Client: The target is a bacterial glycine cleavage system H protein. What is the site like?

Consultant: It spans strands, helices and loops, mixing acidic and hydrophobic side chains.

Client: The target sequence is: MKYTEEHEWLRVEDDVVVVGITAHASEQLGDVVFVELPEVGTEVSKDDDAVVIESVKAASDILSPLDGEIVEVNEVLADEPGKVNEDPEGDAWFFKIKASDPSQMDDYMDEAAYKKFIG

The starting antibody Fv is: VH: QVQLVQSGPEVKKPGASVKVSCKASGYSIKIRYFSWVRQAPGQGLEWLGWIYAFRGETNYAQKFQGRVTMTTDTSTSTASMELRSLRSDDTAVYYCARIRILLLVSGLDDAPKWLDPWGQGTLVTVSS VL: DIQMTQSPVSLSASVGDRVTITCRASQSISSNLNWYQQKPGRAPKLLIYYASRLHTGGPSRFSGRGSETEFSLTISSLQPEDFATYYCQQDYSTNWTFGQGTKLEIK

In silico complex, binder last:
Amino acid sequence: MKYTEEHEWLRVEDDVVVVGITAHASEQLGDVVFVELPEVGTEVSKDDDAVVIESVKAASDILSPLDGEIVEVNEVLADEPGKVNEDPEGDAWFFKIKASDPSQMDDYMDEAAYKKFIG
Amino acid sequence: QVQLVQSGPEVKKPGASVKVSCKASGYSIKIRYFSWVRQAPGQGLEWLGWIYAFRGETNYAQKFQGRVTMTTDTSTSTASMELRSLRSDDTAVYYCARIRILLLVSGLDDAPKWLDPWGQGTLVTVSS
Amino acid sequence: DIQMTQSPVSLSASVGDRVTITCRASQSISSNLNWYQQKPGRAPKLLIYYASRLHTGGPSRFSGRGSETEFSLTISSLQPEDFATYYCQQDYSTNWTFGQGTKLEIK
Repeated sequence: MKYTEEHEWLRVEDDVVVVGITAHASEQLGDVVFVELPEVGTEVSKDDDAVVIESVKAASDILSPLDGEIVEVNEVLADEPGKVNEDPEGDAWFFKIKASDPSQMDDYMDEAAYKKFIG
Repeated sequence: QVQLVQSGPEVKKPGASVKVSCKASGYSIKIRYFSWVRQAPGQGLEWLGWIYAFRGETNYAQKFQGRVTMTTDTSTSTASMELRSLRSDDTAVYYCARIRILLLVSGLDDAPKWLDPWGQGTLVTVSS
Repeated sequence: DIQMTQSPVSLSASVGDRVTITCRASQSISSNLNWYQQKPGRAPKLLIYYASRLHTGGPSRFSGRGSETEFSLTISSLQPEDFATYYCQQDYSTNWTFGQGTKLEIK
């Protein structure tokens, strides 16, 4: 499992990477009231817009951590955005991406490095 | 692709007001934040403020407090900026822009914020 | 207000040159600095955000560096289409400010 400085987690699942945000990020956001997911089939580059998330505090962009194609999105989040607070590292994954350059994962943190990063 | 299309040029007399509109077009994006920036002829860029479309919260540059009002109509994805008590030195191109925010990178107060995309600009000329 | 000072105010360079434009903040702004490119008669366009992140689809010859008070924009190999004015902008304070601009002319 890999982690970004933007508090995304990345889990390899067969030939795709599952992307969500950490529990730390969910706590920083506060209550999530809206999630806009990317369209399946969208080609993205690293740092392209992928998800828009709004909490009671503010709206934020979630950028793609990888180059690739969005192949699946978690549609339940559109109806139940509060799941991002309830189970951010489990059921509340945002999208699955088929990476066009898997080596981009190599620069991201493992869990130990991420825990040290957030203190 | 999100595009911002602004209303046409305006010619005003000193003491009047002007309202510039900015309509977002693009298939699925609802813009949360709009900013306004102006550029006098031959001069640099000057920030006027932003508005949070969802709740109408505004933050105006100190220079324009009391003279500017920003509003949105979320049903039409339109932002508007009204500048009152116009003077000749308010002659400028007025731009709207979408604000993008990475809330999670450094927490709420220090979140990176930038302007992308920008509208084509609206020339406002103030002359007697 | 946080004052943003760009250097140089203008410069001329040849195609293929390496060009560096600097931006200084009057106080620390962390990495909360953006770069915009503006061609004559056009709206500005985002080039770099958060000091060093190239906007998607931007040419790889552009790079940004710096933090706190000292920032730079570098063009590694100047192209004819890079003729423009470049602005830095801080998003750190509640009152956003731009640098005065750097006009780049191609010889």

Consultant: Every structure here is predicted, and effects on binding are inferred by scoring those interfaces, not measured. Numbering is sequential along each chain. Antibody residues are marked heavy or light; all others are the target's.

Client: The first step is heavy L102W, in CDR-H3. The leucine rests against target Asp61 and Leu63.

Consultant: It is inferior by the score, so the start remains the template, the best design so far. The variant cannot be placed reliably. Tryptophan may be too bulky here.

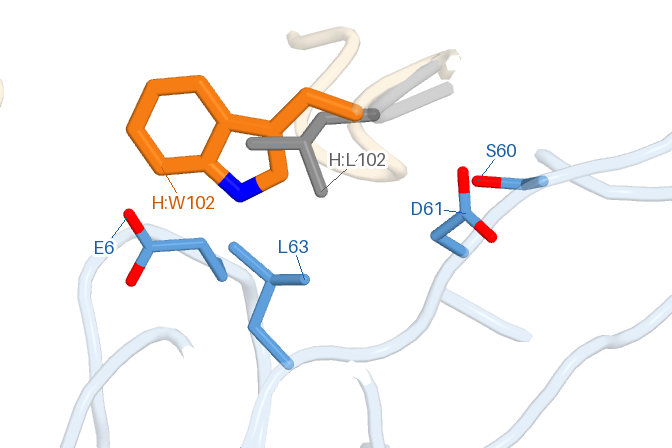
Heavy L102W is laid onto the earlier pose, with the old side chain gray, the new one orange, and target Glu6, Ser60, Asp61 and Leu63 blue. The close-ups each come from a single predicted structure, whose polar contacts are dashed; the text goes by what most predictions agree on, which may be fewer bonds.

Client: What about heavy L103M, G107E and L108I? Heavy Leu103 contacts Leu29 and Ser60, with a backbone hydrogen bond to Ser60. Heavy Gly107 grazes Gln28, and heavy Leu108 grazes Lys57 and Ala58.

Consultant: The score rates this inferior. Methionine adds Ile21 and Ile62 but loses the hydrogen bond, glutamate finds no steady partner, and isoleucine meets Ala58. The extra packing may not repay the lost bond.

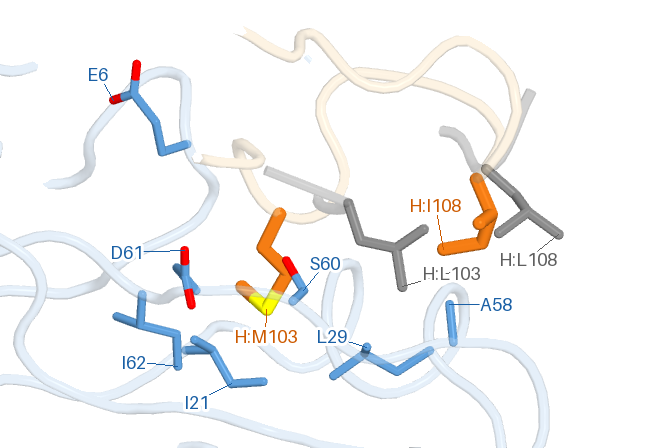
Heavy L103M and L108I appear with target Ile21, Leu29, Ala58, Ser60 and Ile62.

Client: And heavy R32Y, I101S and G107K with light R53W? Heavy Arg32 contacts Phe34 and Ala59 and pairs with Glu54. The heavy Ile101 backbone bonds to Ser60 and Asp61, heavy Gly107 skims Gln28, and light Arg53 pairs with Glu6.

Consultant: Far inferior, with no trustworthy pose. Removing two salt bridges to an acidic surface is a plausible cause.

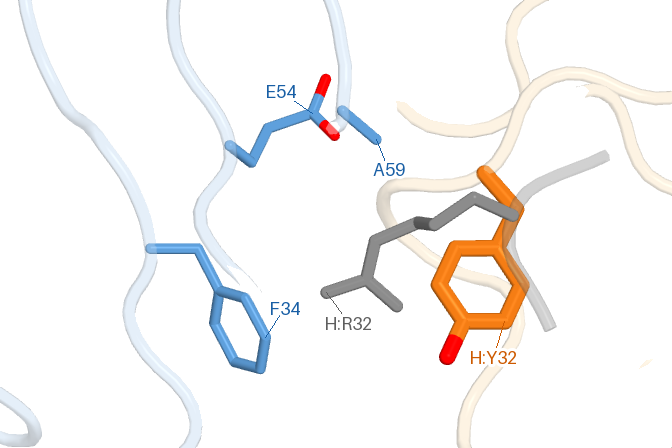
Heavy R32Y is shown with target Phe34, Glu54 and Ala59.

Client: Next come heavy R32F, Y33F, Y52S and R55V. Both arginines form salt bridges with Glu54, heavy Tyr52 hydrogen-bonds to it, and heavy Tyr33 brushes Ala58 and Ala59.

Consultant: This step is far inferior by the score, and its placement is uncertain. Stripping away the partners of Glu54 probably matters, though no swap is isolated.

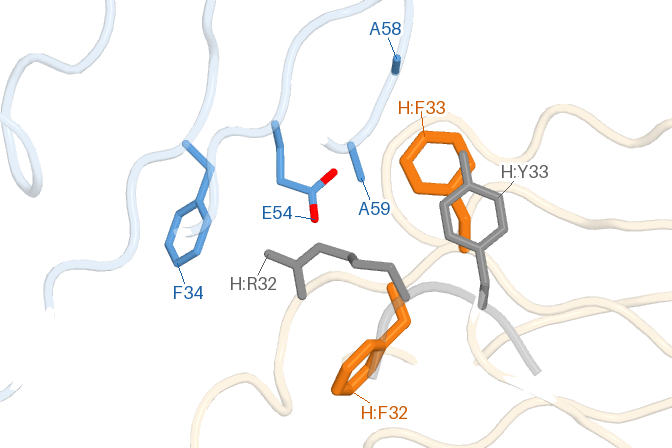
Heavy R32F and Y33F appear with target Phe34, Glu54, Ala58 and Ala59.

Client: How do heavy Y33S, L102M and L108N fare? Heavy Leu102 lies against Asp61 and Leu63, while the other two lightly touch the stretch from Lys57 to Ala59.

Consultant: They are inferior, leaving the template unchanged. Without a dependable pose, contacts cannot explain why.

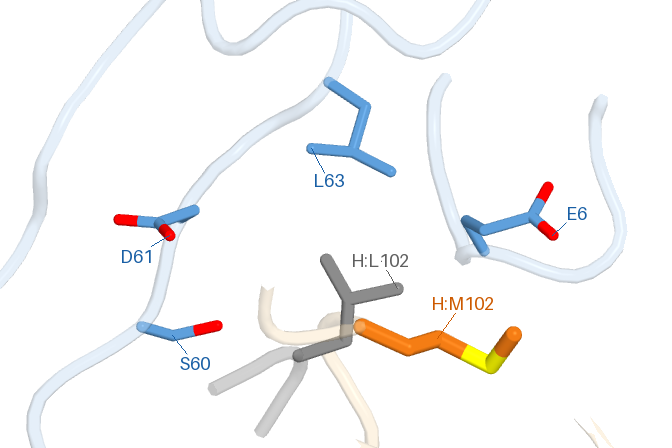
Heavy L102M is shown with target Glu6, Ser60, Asp61 and Leu63.

Client: Consider heavy I31L, I101V, L104G and L108P. Heavy Ile31 has no steady contact, and heavy Ile101 makes backbone bonds to Ser60 and Asp61. Heavy Leu104 contacts Ala25 and Leu29, its backbone bonding to His7. Heavy Leu108 skims Lys57 and Ala58.

Consultant: By the score this is far superior, and all four enter the template. The pose shifts. Heavy Leu31 meets Val52 and Glu54, heavy Val101 keeps the backbone pairing with Asp61, and heavy Pro108 rests on Ala58. Heavy Gly104 has no stable contact, but heavy Leu103 gains His7. Flexible glycine and rigid proline may together reseat the loop.

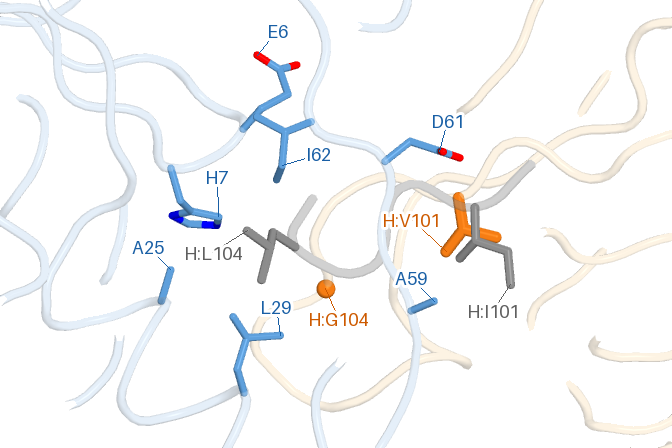
Heavy L104G and I101V appear with target His7, Ala25, Leu29 and Asp61.

Client: What of heavy V105P and W114M? The valine brushes His7, His24 and Gln28; the tryptophan has no steady target partner.

Consultant: The pair is superior and carries forward. The heavy Pro105 backbone bonds to His24, heavy Pro108 gains Lys57, and methionine stays unengaged. Proline may stabilize the turn, though its contribution is not isolated.

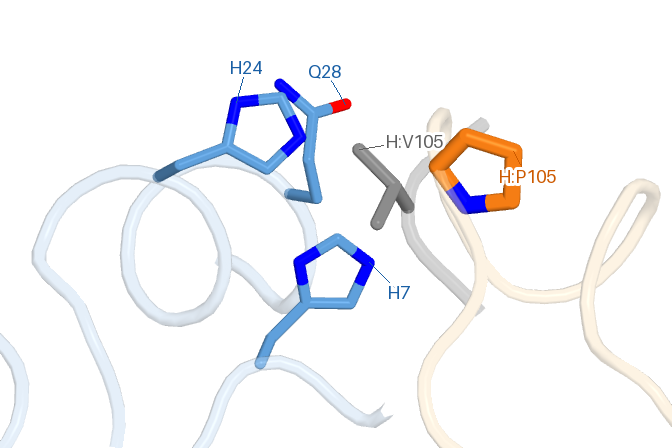
Heavy V105P is shown with target His7, His24 and Gln28.

Client: And heavy D109G with A111R? Neither old residue touches the target consistently.

Consultant: Inferior by the score. Arginine hydrogen-bonds to Ser60 and the heavy Gly104 backbone to His7, but heavy Pro105 loses its His24 bond and heavy Pro108 loses Ala58. This version of the loop may accommodate the pair poorly.

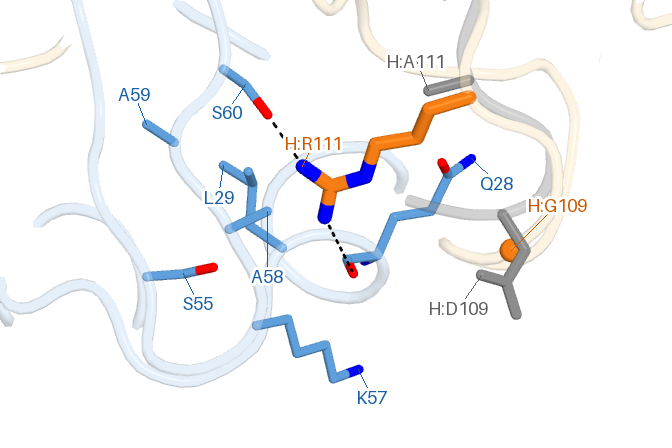
Heavy A111R and D109G appear with target Gln28, Ser55, Ala58 and Ser60.

Client: Now heavy L103F and G107N with light H55Q. Heavy Leu103 nestles among His7, Ile21, Leu29 and Ile62, heavy Gly107 grazes Gln28, and light His55 lacks steady contact.

Consultant: The result is far inferior. Phenylalanine trades His7 for Ala25 and Ser60, while the other swaps leave their own contacts unchanged. Heavy Pro108 leaves Lys57 and Ala58, and heavy Arg98 loses its Asp61 salt bridge. The larger ring may displace the loop.

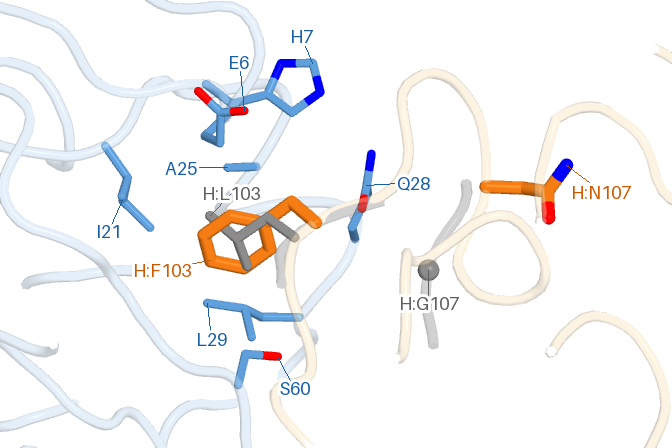
Heavy L103F and G107N appear with target His7, Ile21, Ala25, Gln28 and Leu29.

Client: Suppose heavy L103F comes with light T94D instead. The leucine has those same neighbors, and the threonine has no regular target contact.

Consultant: That is also far inferior by the score. Phenylalanine makes the same contacts as before, and aspartate finds no partner. As the shared swap, heavy L103F is the likely cause, suggesting this hydrophobic patch prefers leucine's shape.

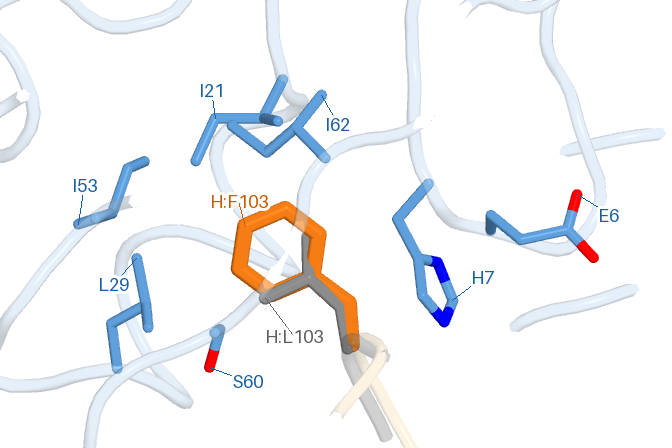
Heavy L103F is shown with target His7, Ile21, Leu29, Ser60 and Ile62.

Client: What about heavy G107N, D109G and P112I? The glycine skims Gln28; the other two have no lasting contact.

Consultant: This set is superior and becomes the template. Heavy Asn107 and Gly109 graze Gln28, the latter also Lys57, while heavy Ile112 stays unengaged. Elsewhere, the backbones of heavy Gly104 and Pro105 bond to His7, and heavy Val101 meets Ser60. Heavy Pro105 gives up its His24 bond, heavy Pro108 its Lys57 contact, and heavy Arg98 its Asp61 bridge. The benefit seems indirect, through loop shape.

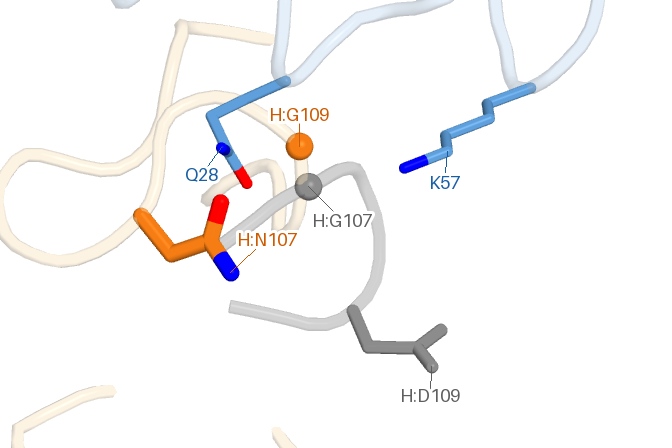
Heavy G107N and D109G appear with target Gln28 and Lys57, the old binder laid onto the new pose.

Client: Take heavy G104L, P105L, N107G and P108L. The first two old residues bond to His7 through their backbones, the asparagine brushes Gln28, and heavy Pro108 now lies against His7, His24, Ala25 and Gln28.

Consultant: The score marks this far inferior. Heavy Leu104 keeps its bond, but heavy Leu105 makes only glancing contact, and heavy Gly107 and Leu108 make no steady ones. Heavy Leu103 loses His7 and Ile62. Replacing both prolines and the glycine probably undoes the turn that presents it.

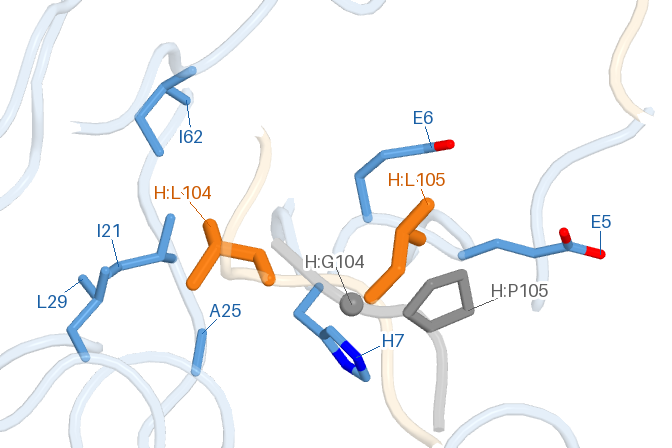
Heavy P105L and G104L appear with target Glu5, His7, Ala25, Leu29 and Ile62.

Client: And heavy Y33V with L102Y? Heavy Tyr33 now rests on Ala59 and hydrogen-bonds to its backbone. Heavy Leu102 contacts Asp61 and Leu63.

Consultant: Far inferior to the template. Heavy Tyr102 keeps both neighbors, but heavy Val33 loses contact and heavy Arg100 leaves Leu63, although heavy Arg98 regains Asp61. Valine is probably too short to reach Ala59, and the new ring may cost something too.

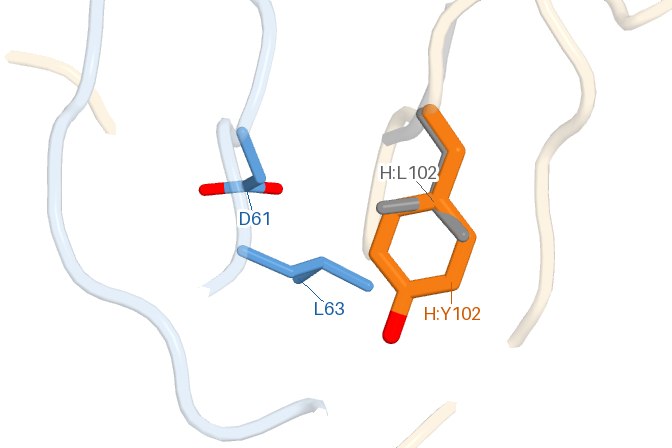
Heavy L102Y is shown with target Asp61 and Leu63.

Client: How about heavy L31R, Y33F, R55Y and G109R? In order, the old residues contact Phe34 and Val52, bond to Ala59, pair with Glu54, and skim Gln28 and Lys57.

Consultant: Together they are far inferior by the score. Heavy Arg31 bridges to Glu54, while heavy Tyr55 offers it only a hydrogen bond. Heavy Phe33, lacking the hydroxyl, loses the Ala59 bond. Heavy Arg109 bonds to the Gln28 backbone but puts positive charge beside Lys57. That repulsion and the missing hydroxyl are plausible costs.

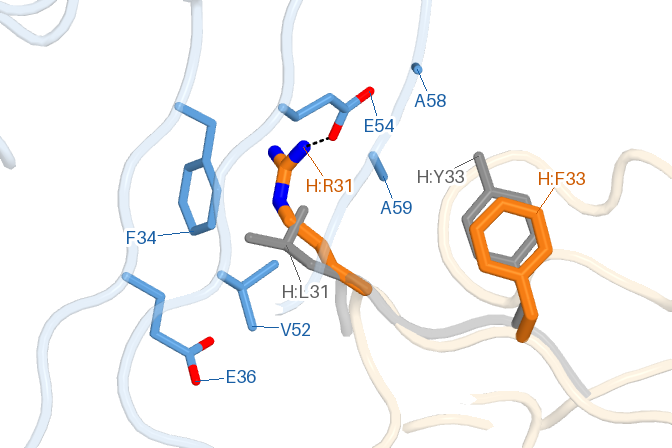
Heavy L31R and Y33F appear with target Phe34, Val52, Glu54 and Ala59.

Client: What does heavy A111R do alone? The alanine has no steady contact.

Consultant: It is superior by the score and joins the template. Arginine's long side chain hydrogen-bonds to both Ser55 and Ser60, which likely explains the gain. The earlier, inferior design with this arginine differs only in lacking heavy Asn107 and Ile112, so the surrounding loop seems to decide its value.

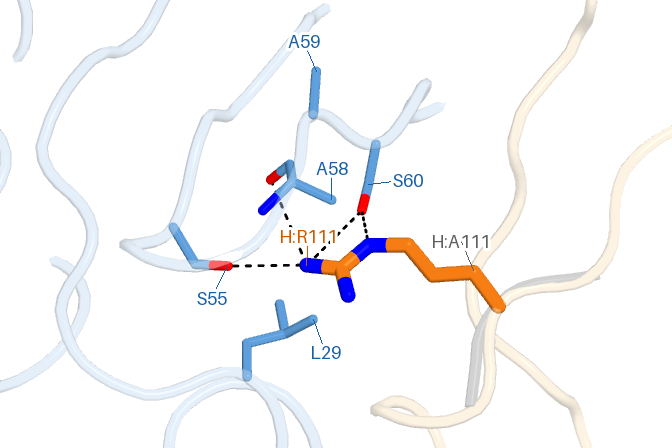
Heavy A111R is shown with target Leu29, Ser55, Ala58, Ala59 and Ser60.

Client: And heavy Y33F with R98E? The tyrosine rests on Ala59 and bonds to its backbone; the arginine now pairs with Asp49.

Consultant: That step is far inferior, so the template stands. Phenylalanine merely brushes Ala59, and glutamate sets a negative charge near Asp49. Heavy Arg32 switches from Glu36 to Asp49. Both the repulsion and the lost hydrogen bond probably contribute.

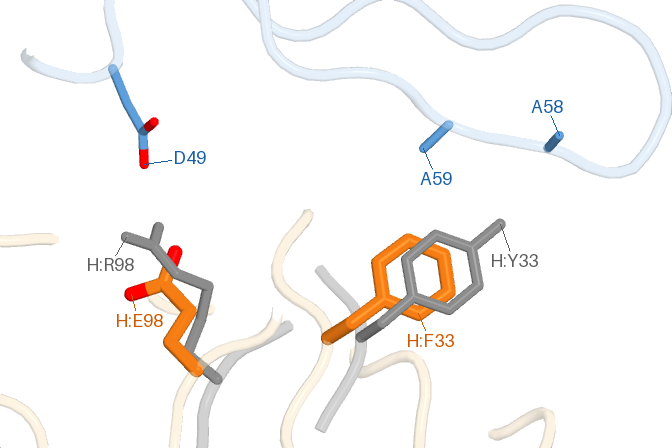
Heavy Y33F and R98E appear with target Asp49, Ala58 and Ala59.

Client: Which design is best overall?

Consultant: The template carrying heavy I31L, I101V, L104G, V105P, G107N, L108P, D109G, A111R, P112I and W114M, with the light chain unchanged. It is far superior to the start by the score, and its interface is confidently predicted. Its sequence is: VH: QVQLVQSGPEVKKPGASVKVSCKASGYSIKLRYFSWVRQAPGQGLEWLGWIYAFRGETNYAQKFQGRVTMTTDTSTSTASMELRSLRSDDTAVYYCARIRVLLGPSNPGDRIKMLDPWGQGTLVTVSS VL: DIQMTQSPVSLSASVGDRVTITCRASQSISSNLNWYQQKPGRAPKLLIYYASRLHTGGPSRFSGRGSETEFSLTISSLQPEDFATYYCQQDYSTNWTFGQGTKLEIK

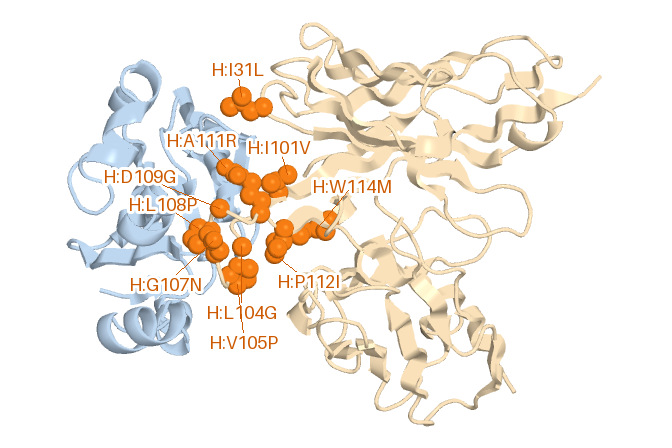
The whole final complex shows the target pale blue, the binder pale orange, and side chains that differ from the start as orange spheres.

Client: What does this target want from a binder?

Consultant: The predictions favor a CDR-H3 with moderately sized aliphatic side chains: heavy Leu102 against Asp61 and Leu63, and heavy Leu103 among His7, Leu29 and Ile62, beside heavy Val101 pairing backbones with Asp61. They favor a turn with heavy Gly104 and Pro105 bonding to His7, and heavy Pro108 against the helix bearing His24 and Gln28.

Around that core, they favor arginines facing acids: heavy Arg32 with Glu36, heavy Arg55 with Glu54, heavy Arg98 and Arg100 with Asp49, and light Arg53 with Glu5 and Glu6. Hydrogen-bond donors suit Ala59, Glu54 and the two serines, supplied by heavy Tyr33, Tyr52 and Arg111 respectively. Heavy Leu31 and Phe54 cover hydrophobic target Val52 and Phe34.

They disfavor aromatic rings at heavy 102 and 103, replacing heavy Tyr33 or the turn's prolines, removing the arginines that face acids, and placing like charges near Asp49 or Lys57. Most of those lessons come from combined swaps, so each position's share remains an inference.